# Tuning a helical minibinder against a Pseudomonas NIPSNAP family protein

The starting design was a 69-residue minibinder with two helices, set against a NIPSNAP family containing protein from Pseudomonas. Helix 1 lay along a helical face of the target, while the end of helix 2 reached into a site lined by both strands and helices.

Target sequence: MARFKTTLQAFHFLTLAGLFMPPLTAHANALDSTAAPLAQDAVYQLRIYEIFDNNKVAFHERFRDHAMRIMARHGFDIIALWETKTDRRTEFVYLIRWPDTETMRQGWVKLMADQEWSAIKEKSAAEHGAMVGQIQEKVMALTDYSRIPAGLPRP

Starting binder: SDEDVPPLPGETPAEREQRRRTKEGAEDMDALIAAQQQLAEMEATGGGSDAEVQRVKDLIQSLDHKMMN

A model of the two together, with the target as the first chain:
């Protein structure tokens, strides 16, 4: 959790990290500080979209045939994509890996500025209406016991 | 608008449009991050009325919706 805190605490408590080292007043015994390797600012962005049964075929076509390649040229590293259905709604879920939060921010800025993506969204809105409803997001750090290898190959 | 992004010397219309879009995208992302931070503070402190919390949630959804719709 300390390295995950770095993203939130770089602004907030950077100076306190040194104060949590074991007290040196007892002796110079080095404590084993190599417990879990902390993520190197790497972040994982989980996106959860409400999608609608009446136009989800068009949503999937747009994502598969356009969004994935446009996102890829802006540095999106999509790990996996899912659809799930609950009693309440259908959801499209995807996981993006980023080297750090600033790269994530810049990737989204570039996607929003992408004229091809803007034209595709305009066309789909004219043909199908809104295809995405509520959006939920989690920005996460990988635990050191996670089994997702760095740099998963693309399909 | 054109007034917010005046042309640069030697810039083509296509280059100007791309610069305008980049500026708008950066402003939208900054607003989204600020709104997410505000919501996190409200939830951590119990601050803000239900209506104020909902307005911040709606702003976050509006900006996210612009990205994908």
């Amino acid at each position: 959790m300390a390295r995950f805190k770095t993203t939130l605490q770089a602004f907030h408590f950077l100076t306190l990290a040194g104060l949590f080292m074991p007290p040196l007043t007892a002796h110079a015994n080095a404590l084993d500080s190599t417990a879990a390797p902390l993520a190197q600012d790497a972040v994982y962005q989980l996106r959860i979209y409400e999608i609608f049964d009446n136009n989800k075929v068009a949503f999937h076509e747009r994502f598969r045939d356009h969004a994935m390649r446009i996102m890829a040229r802006h540095g999106f590293d999509i790990i996996a994509l899912w659809e799930t259905k609950t009693d309440r709604r259908t959801e499209f879920v995807y996981l993006i890996r980023w080297p750090d939060t600033e790269t994530m921010r810049q990737g989204w800025v570039k996607l929003m500025a992408d004229q091809e993506w803007s034209a595709i969204k305009e066309k789909s809105a004219a043909e199908h209406g809104a295809m995405v409803g509520q959006i939920q997001e989690k920005v996460m750090a990988l635990t050191d016991y996670s089994r997702i290898p760095a740099g998963l190959p693309r399909p | 608008s054109d007034e917010d992004v005046p042309p640069l010397p030697g810039e083509t219309p296509a280059e100007r449009e791309q610069r305008r879009r980049t500026k708008e995208g950066a402003e939208d992302m900054d607003a989204l991050i600020a709104a997410q931070q505000q919501l996190a503070e409200m939830e951590a402190t119990g601050g803000g009325s239900d209506a104020e919390v909902q307005r911040v949630k709606d702003l976050i959804q509006s900006l996210d919706h612009k990205m994908m719709n």

All structures and effects on binding here were computed, not measured.

On helix 1, binder Q18 and R21 met the target around A113, Q115 and S118. Binder A26, D28 and M29 covered the hydrophobic patch formed by target W108, V109 and M112, and binder D30 made a salt bridge with target R105. On helix 2, binder Q61 hydrogen-bonded to the backbone of target I135, and binder M67 and M68 sat among the target's aromatic residues and methionines.

Each mutant was made from, and compared with, the best design up to that point, which I'll call the template.

## Where the two helices meet the target

The first change was G25->A in binder helix 1, where the glycine had only grazed target V109 and M112. The prediction was that introducing this alanine would improve binding. A25 rested against target V109, M112 and A113, although binder M29 lost its contact with target M112 and binder M68 lost target M71. The methyl group probably filled a small gap over a nonpolar surface, and alanine also favors a helix more than glycine does. This mutant became the template.

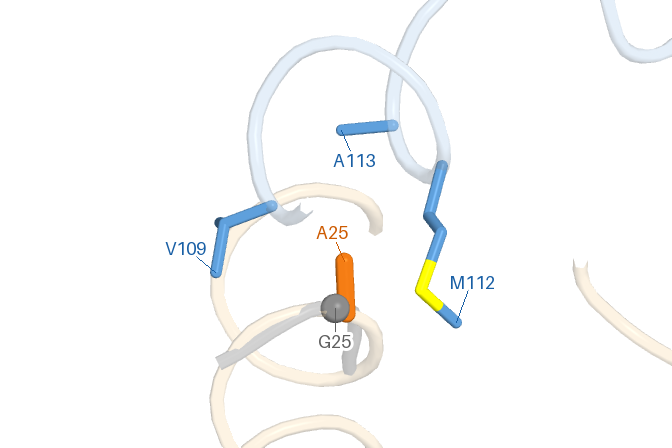
G25->A beside target V109, M112 and A113, with the old residue in gray, the new side chain in orange and target residues in blue. Each close-up shows one of several predicted models, with close polar atoms joined by dashes; only those that persist from model to model count as bonds in the text.

Next came D64->Y in binder helix 2. The aspartate had touched target I135 and formed a salt bridge with target R47, while sitting close to the like charge of target E137. Compared with the template, this mutant was predicted to bind tighter. The tyrosine lay against target I135 and E137, and the pose shifted. Binder H65 reached target G133 and I135, and binder M29 regained target M112. In exchange, binder A25 left target A113, and the backbones of binder K66 and M67 lost their hydrogen bonds to target K121. Relieving the repulsion and covering the strand with a ring plausibly outweighed the lost salt bridge. The change was carried forward.

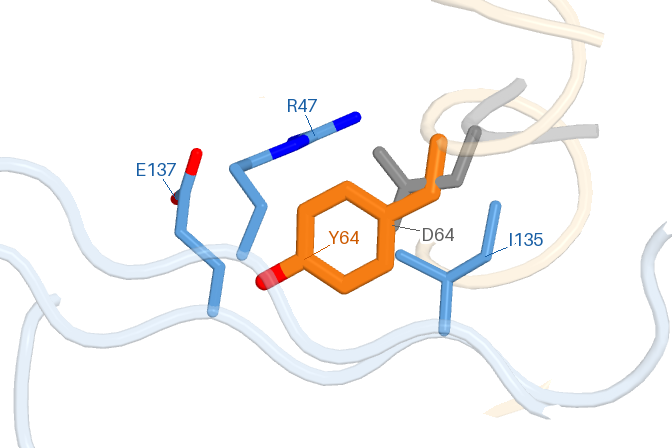
D64->Y with target R47, I135 and E137.

## Along helix 1

The I33->M change replaced a branched binder side chain that had leaned on target R105. With methionine there, the computed affinity was preserved. M33 touched target Q9 instead, so one peripheral contact may simply have been traded for another of similar worth. The template kept its isoleucine.

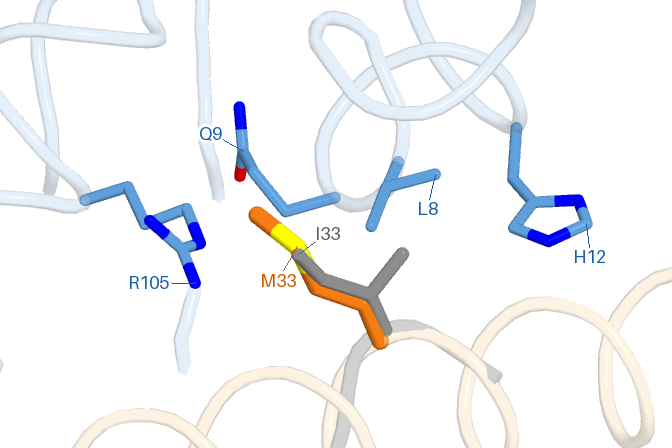
I33->M with target L8, Q9, H12 and R105.

In T22->M, the original binder threonine had made only glancing contact with target V109 and A113. Predicted affinity stayed level with the template's. The longer methionine lay across target V109, K110 and A113, but the cost of ordering a flexible side chain may have cancelled what that extra surface offered. The change was not kept.

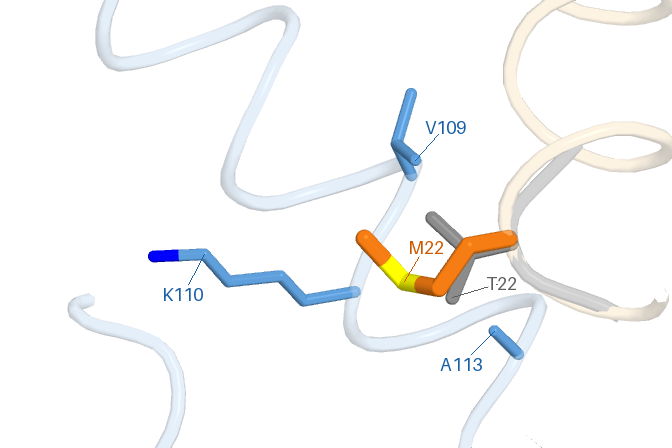
T22->M next to target V109, K110 and A113.

E43->K reversed a charge far along binder helix 1, where the glutamate had no consistent contact with the target. This mutant was computed to perform on par with the template. The lysine found no partner either, which suggested that the charge was too far from the site to matter. The template retained E43.

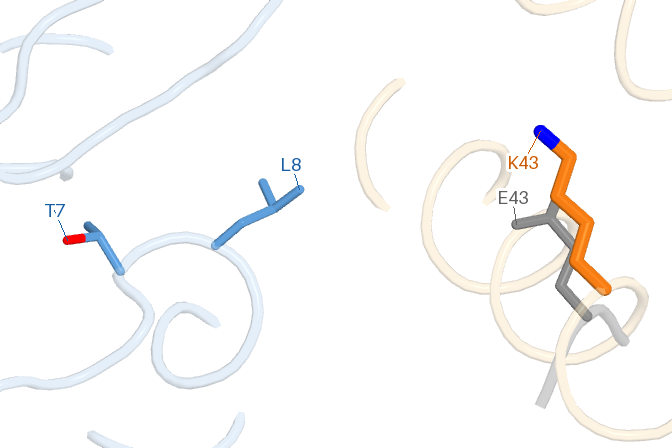
E43->K with target T7 and L8.

Q37->G removed a binder side chain that had no lasting hold on the target. Binding was expected to match the template's. The glycine likewise made no regular contact, and any cost of placing it within a helix did not show in the result. The template was left alone.

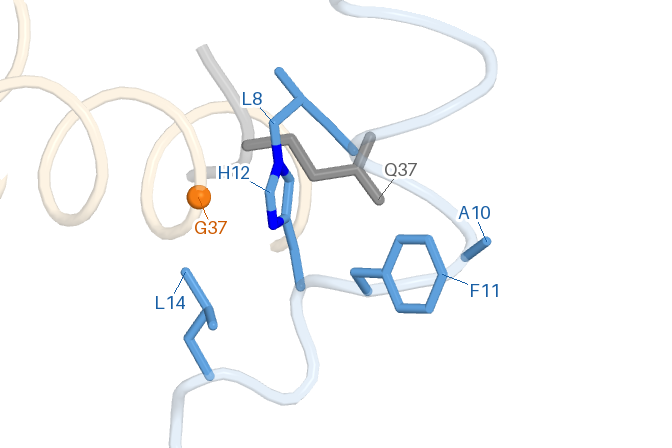
Q37->G with target L8, A10, F11, H12 and L14.

Near the start of binder helix 1, A14->Q replaced an alanine that had just brushed target Q115. With glutamine introduced, binding was predicted to stay about the same. Despite its greater reach, the new side chain still only skimmed target Q115, apparently too far out to make use of its amide. The alanine stayed.

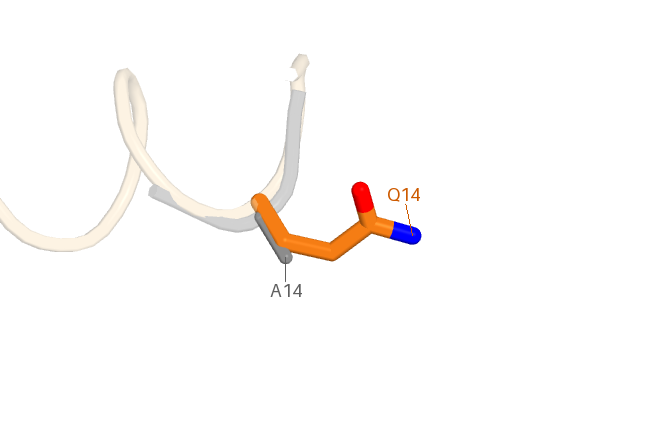
A14->Q, with no target residue near enough to be drawn.

A14->E put a negative charge in place of that same alanine at the fringe of target Q115. Mutant and template were modelled as binding equally well. The contact remained marginal, so this binder position seemed indifferent to the choice among a methyl, an amide and an acid. This change was also set aside.

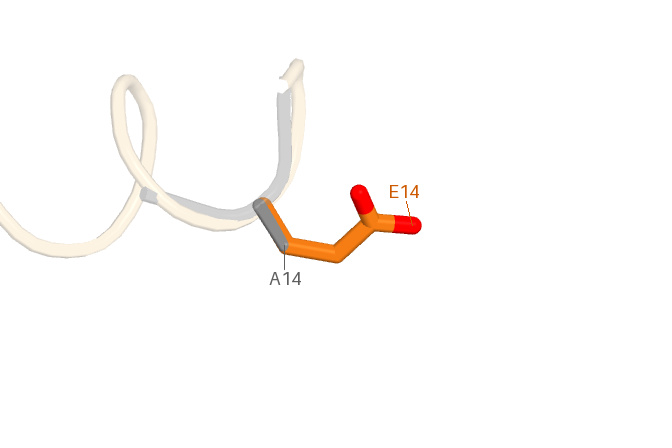
A14->E, with no target residue within drawing distance.

## The end of helix 2

K66->R exchanged one positive binder side chain for another, at a spot where the lysine had lightly touched target M112 and K121. With this change made, predicted affinity held steady. The pose shifted, yet the arginine engaged those residues no more closely. Its guanidinium group apparently found nothing extra to bond with, and the template kept K66.

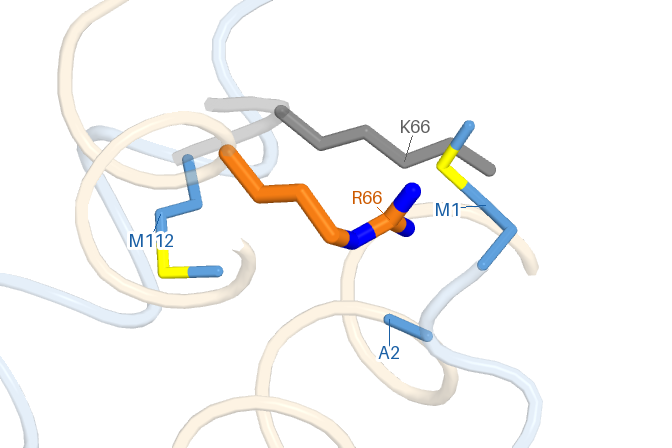
K66->R with target M1, A2 and M112.

M67->Q placed a polar amide where the binder's methionine had rested on target W108 and M112. Computed affinity rose relative to the template. The glutamine kept both contacts, added a hydrogen bond to target R47 and bonded through its backbone to target W117. Nearby, binder Y64 now lay against target R47 and hydrogen-bonded to target E137. Binder A25 regained target A113, while binder M29 lost target M112 and binder H65 no longer leaned on target G133 and I135.

Glutamine may have suited this boundary between nonpolar and charged surface, with its methylenes toward one and its amide toward the other. Because several contacts moved together, no single bond could be credited. This mutant became the template, now carrying A25, Y64 and Q67.

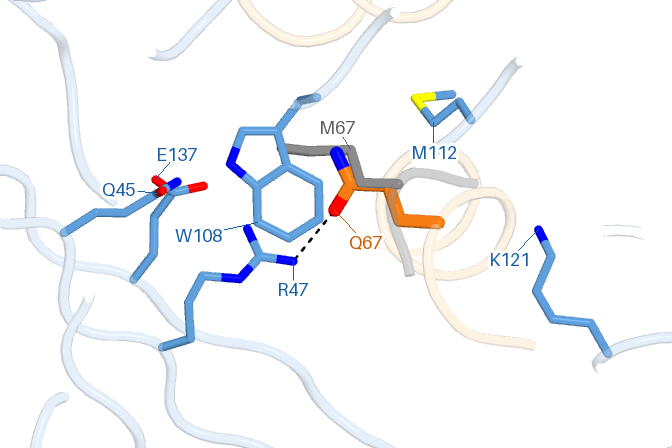
M67->Q among target Q45, R47, W108, M112, K121 and E137.

The neighboring change was M68->I. The binder's methionine had nestled against target Y49, F63, M71 and W117, with its backbone hydrogen-bonded to target R62. The mutant was predicted to perform about as well as the template. Isoleucine held on to target Y49 and R62 and picked up V132, but no longer reached F63, M71 or W117. Binder Y64 came off target R47, and binder N69 stopped resting on target A130 and V132. New contacts from binder M29 to target M112 and from binder H65 to target G133 may have helped balance those losses. M68 was retained.

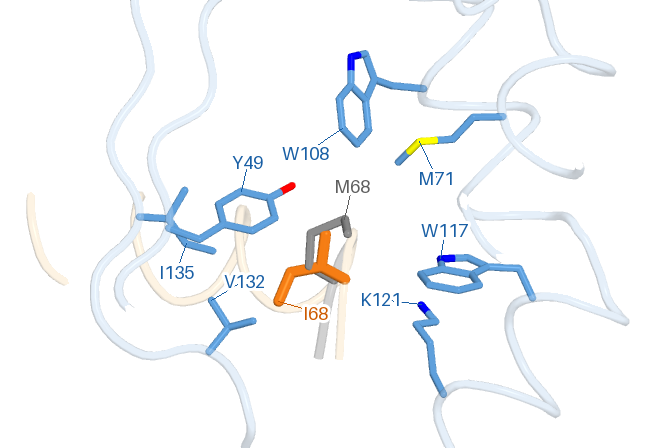
M68->I among target Y49, M71, W108, W117, K121, V132 and I135.

## Back on helix 1

M42->F put an aromatic ring at a binder position where methionine had not reliably met the target. Expected binding was comparable to the template's. The phenylalanine did not engage the target either, so its hydrophobic surface presumably had nothing to cover. It was not carried forward.

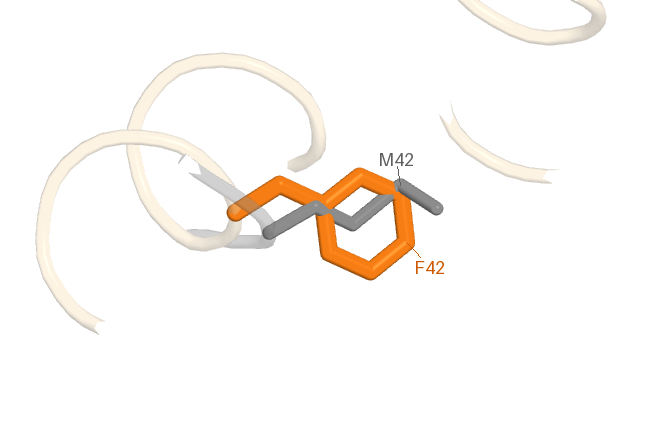
M42->F, with no target residue close enough to appear.

E27->Q neutralized a binder glutamate that lay between interface residues but had no regular target partner itself. The calculation indicated that binding would remain much the same with glutamine introduced. Q27 also stayed clear, probably because the turn of the helix pointed it away from the site. The template kept E27.

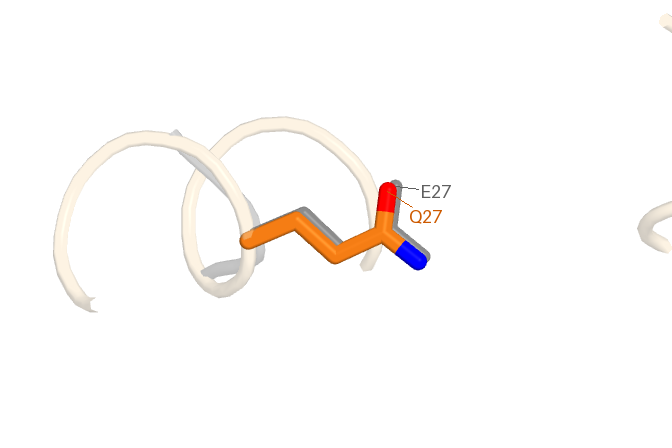
E27->Q, with no target residue near enough to show.

I33->Q tested a polar side chain in place of the binder isoleucine that lay against target R105. Set beside the template, the mutant was predicted to bind about the same. The glutamine made no persistent contact, while binder M29 regained target M112 and binder A25 lost target A113. Together with the methionine mutant, this suggested that the isoleucine's contact contributed little. The template was unchanged.

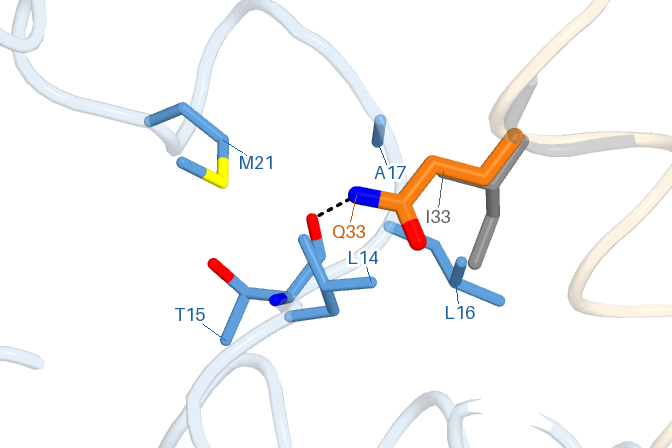
I33->Q, with the old binder overlaid on the new pose, near target L14, T15, L16, A17 and M21.

## The C-terminal tip and the flank of helix 1

N69->V altered the binder's terminal residue, which had touched target A130 and V132 and hydrogen-bonded to the backbone of the latter. With valine in place, modelled affinity was maintained.

The tip nevertheless relocated. V69 sat against target Y49, F63, M71, W108 and W117, with backbone hydrogen bonds to target Y49 and R62. Binder H65 gained target V132 and G133, and binder M29 gained target M112, whereas binder A25, D28 and Y64 lost target A113, M112 and R47, respectively. The valine used much the same pocket that binder M68 filled in the template, so this looked like an alternative arrangement of similar value. N69 stayed.

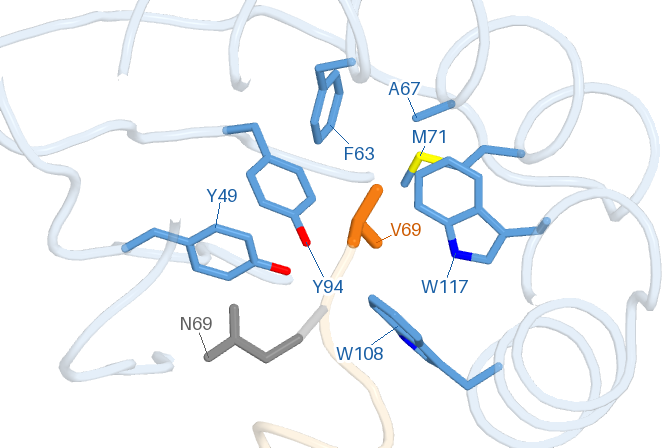
N69->V, with the old binder overlaid on the new pose, among target Y49, F63, A67, M71, Y94, W108 and W117.

A40->I enlarged a residue on binder helix 1 that had no sustained contact with the target. Predicted affinity remained level with the template's. Even the bulkier isoleucine established no contact, likely because this stretch of helix ran beyond the binding site. The change was dropped.

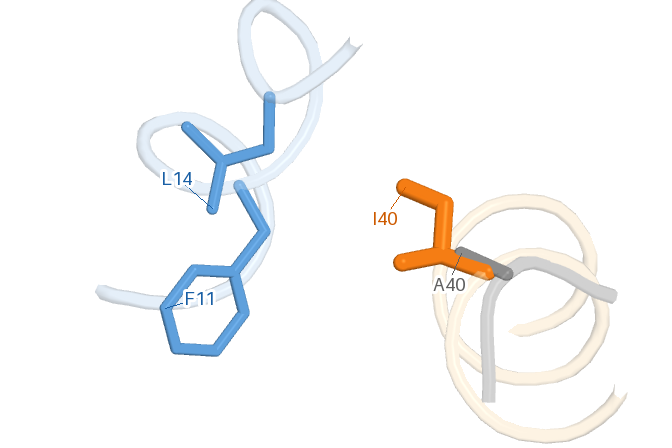
A40->I with target F11 and L14.

## Around target R47

Q67->W replaced the binder glutamine that had hydrogen-bonded to target R47, touched target W108 and M112, and bonded through its backbone to target W117. In the prediction, this mutant performed on par with the template. The pose shifted, leaving the tryptophan against target M112 with a backbone hydrogen bond to target K121. Target R47 now bonded to the backbone of binder M68, and binder M29 and H65 gained target M112 and G133, respectively. Binder A25 lost target V109 and A113, and binder D28 lost target M112.

The glutamine's particular hydrogen bond therefore seemed replaceable when the complex could rearrange. The contacts did not clearly explain why tryptophan matched glutamine when methionine had not. The template kept Q67.

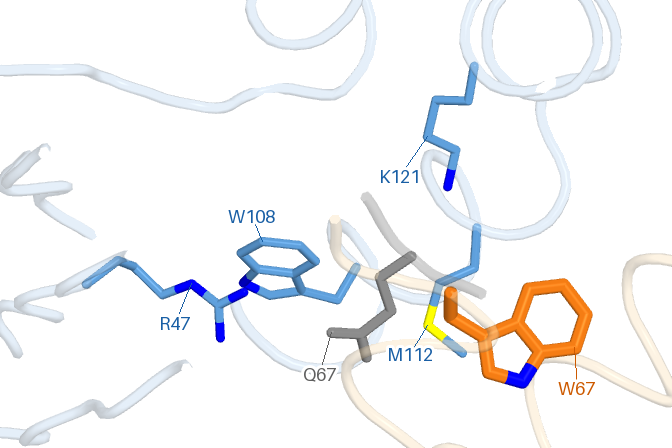
Q67->W with target R47, W108, M112 and K121.

Y64->F removed the hydroxyl from the binder tyrosine, which had lain against target R47, I135 and E137 and hydrogen-bonded to that glutamate. Binding was expected to be on par with the template's. Phenylalanine covered the same residues without the hydrogen bond, and binder H65 gained a contact with target I135. The hydroxyl thus appeared dispensable, pointing to the ring, the removal of the acid, or both as the source of the earlier gain. Y64 was retained.

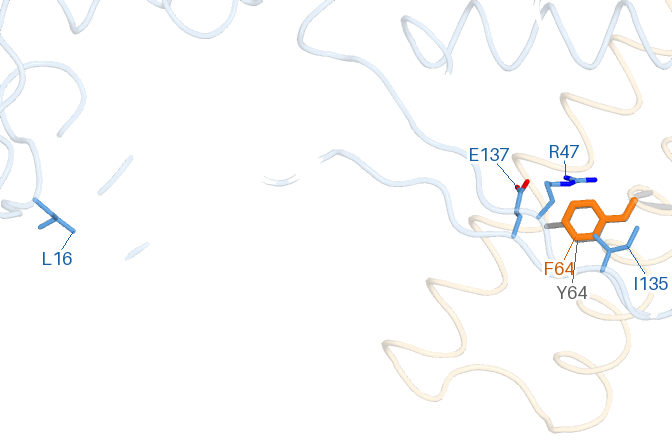
Y64->F with target L16, R47, I135 and E137.

## The interface as a whole

The best design overall carried G25->A, D64->Y and M67->Q. It was predicted to bind far better than the starting design, and its interface was modelled with confidence.

Final binder: SDEDVPPLPGETPAEREQRRRTKEAAEDMDALIAAQQQLAEMEATGGGSDAEVQRVKDLIQSLYHKQMN

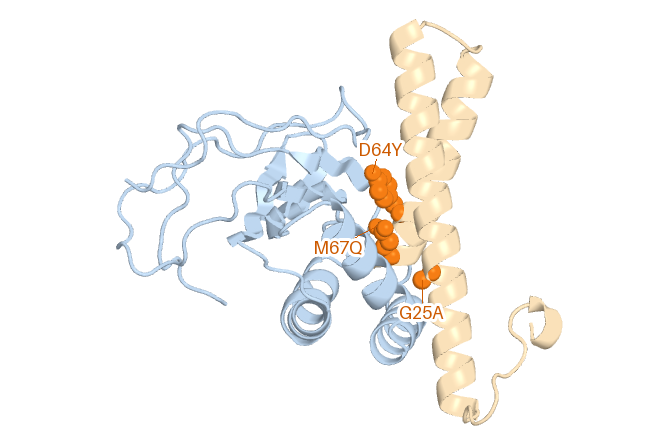
The whole final complex, with the target in pale blue, the binder in pale orange and the side chains that differ from the start as orange spheres.

On helix 1, the predictions favored alanine over glycine at binder position 25, facing target V109, M112 and A113. Binder A26, D28 and M29 completed the cover of that patch, flanked by hydrogen bonds from binder Q18 and R21 and the salt bridge from binder D30 to target R105. Those supporting residues were never varied, so their importance was inferred only from the structures.

On helix 2, the predictions favored an uncharged aromatic residue at binder position 64, either tyrosine or phenylalanine, over target R47, I135 and E137. Binder position 67 did well with glutamine between target R47 and the hydrophobic patch, with tryptophan an equal alternative in a shifted pose. The pocket formed by target Y49, F63, M71 and W117 accepted a hydrophobic side chain from the binder's tip, supplied by M68 in the final design.

The choices to avoid, according to these predictions, were glycine at binder position 25, aspartate at 64 beside target E137, and methionine at 67. The changes tried at binder positions 14, 22, 27, 33, 37, 40, 42, 43 and 66 made no appreciable difference. The computed gains came from matching size and charge to the target's hydrophobic helical patch and the charged strand surface beside it.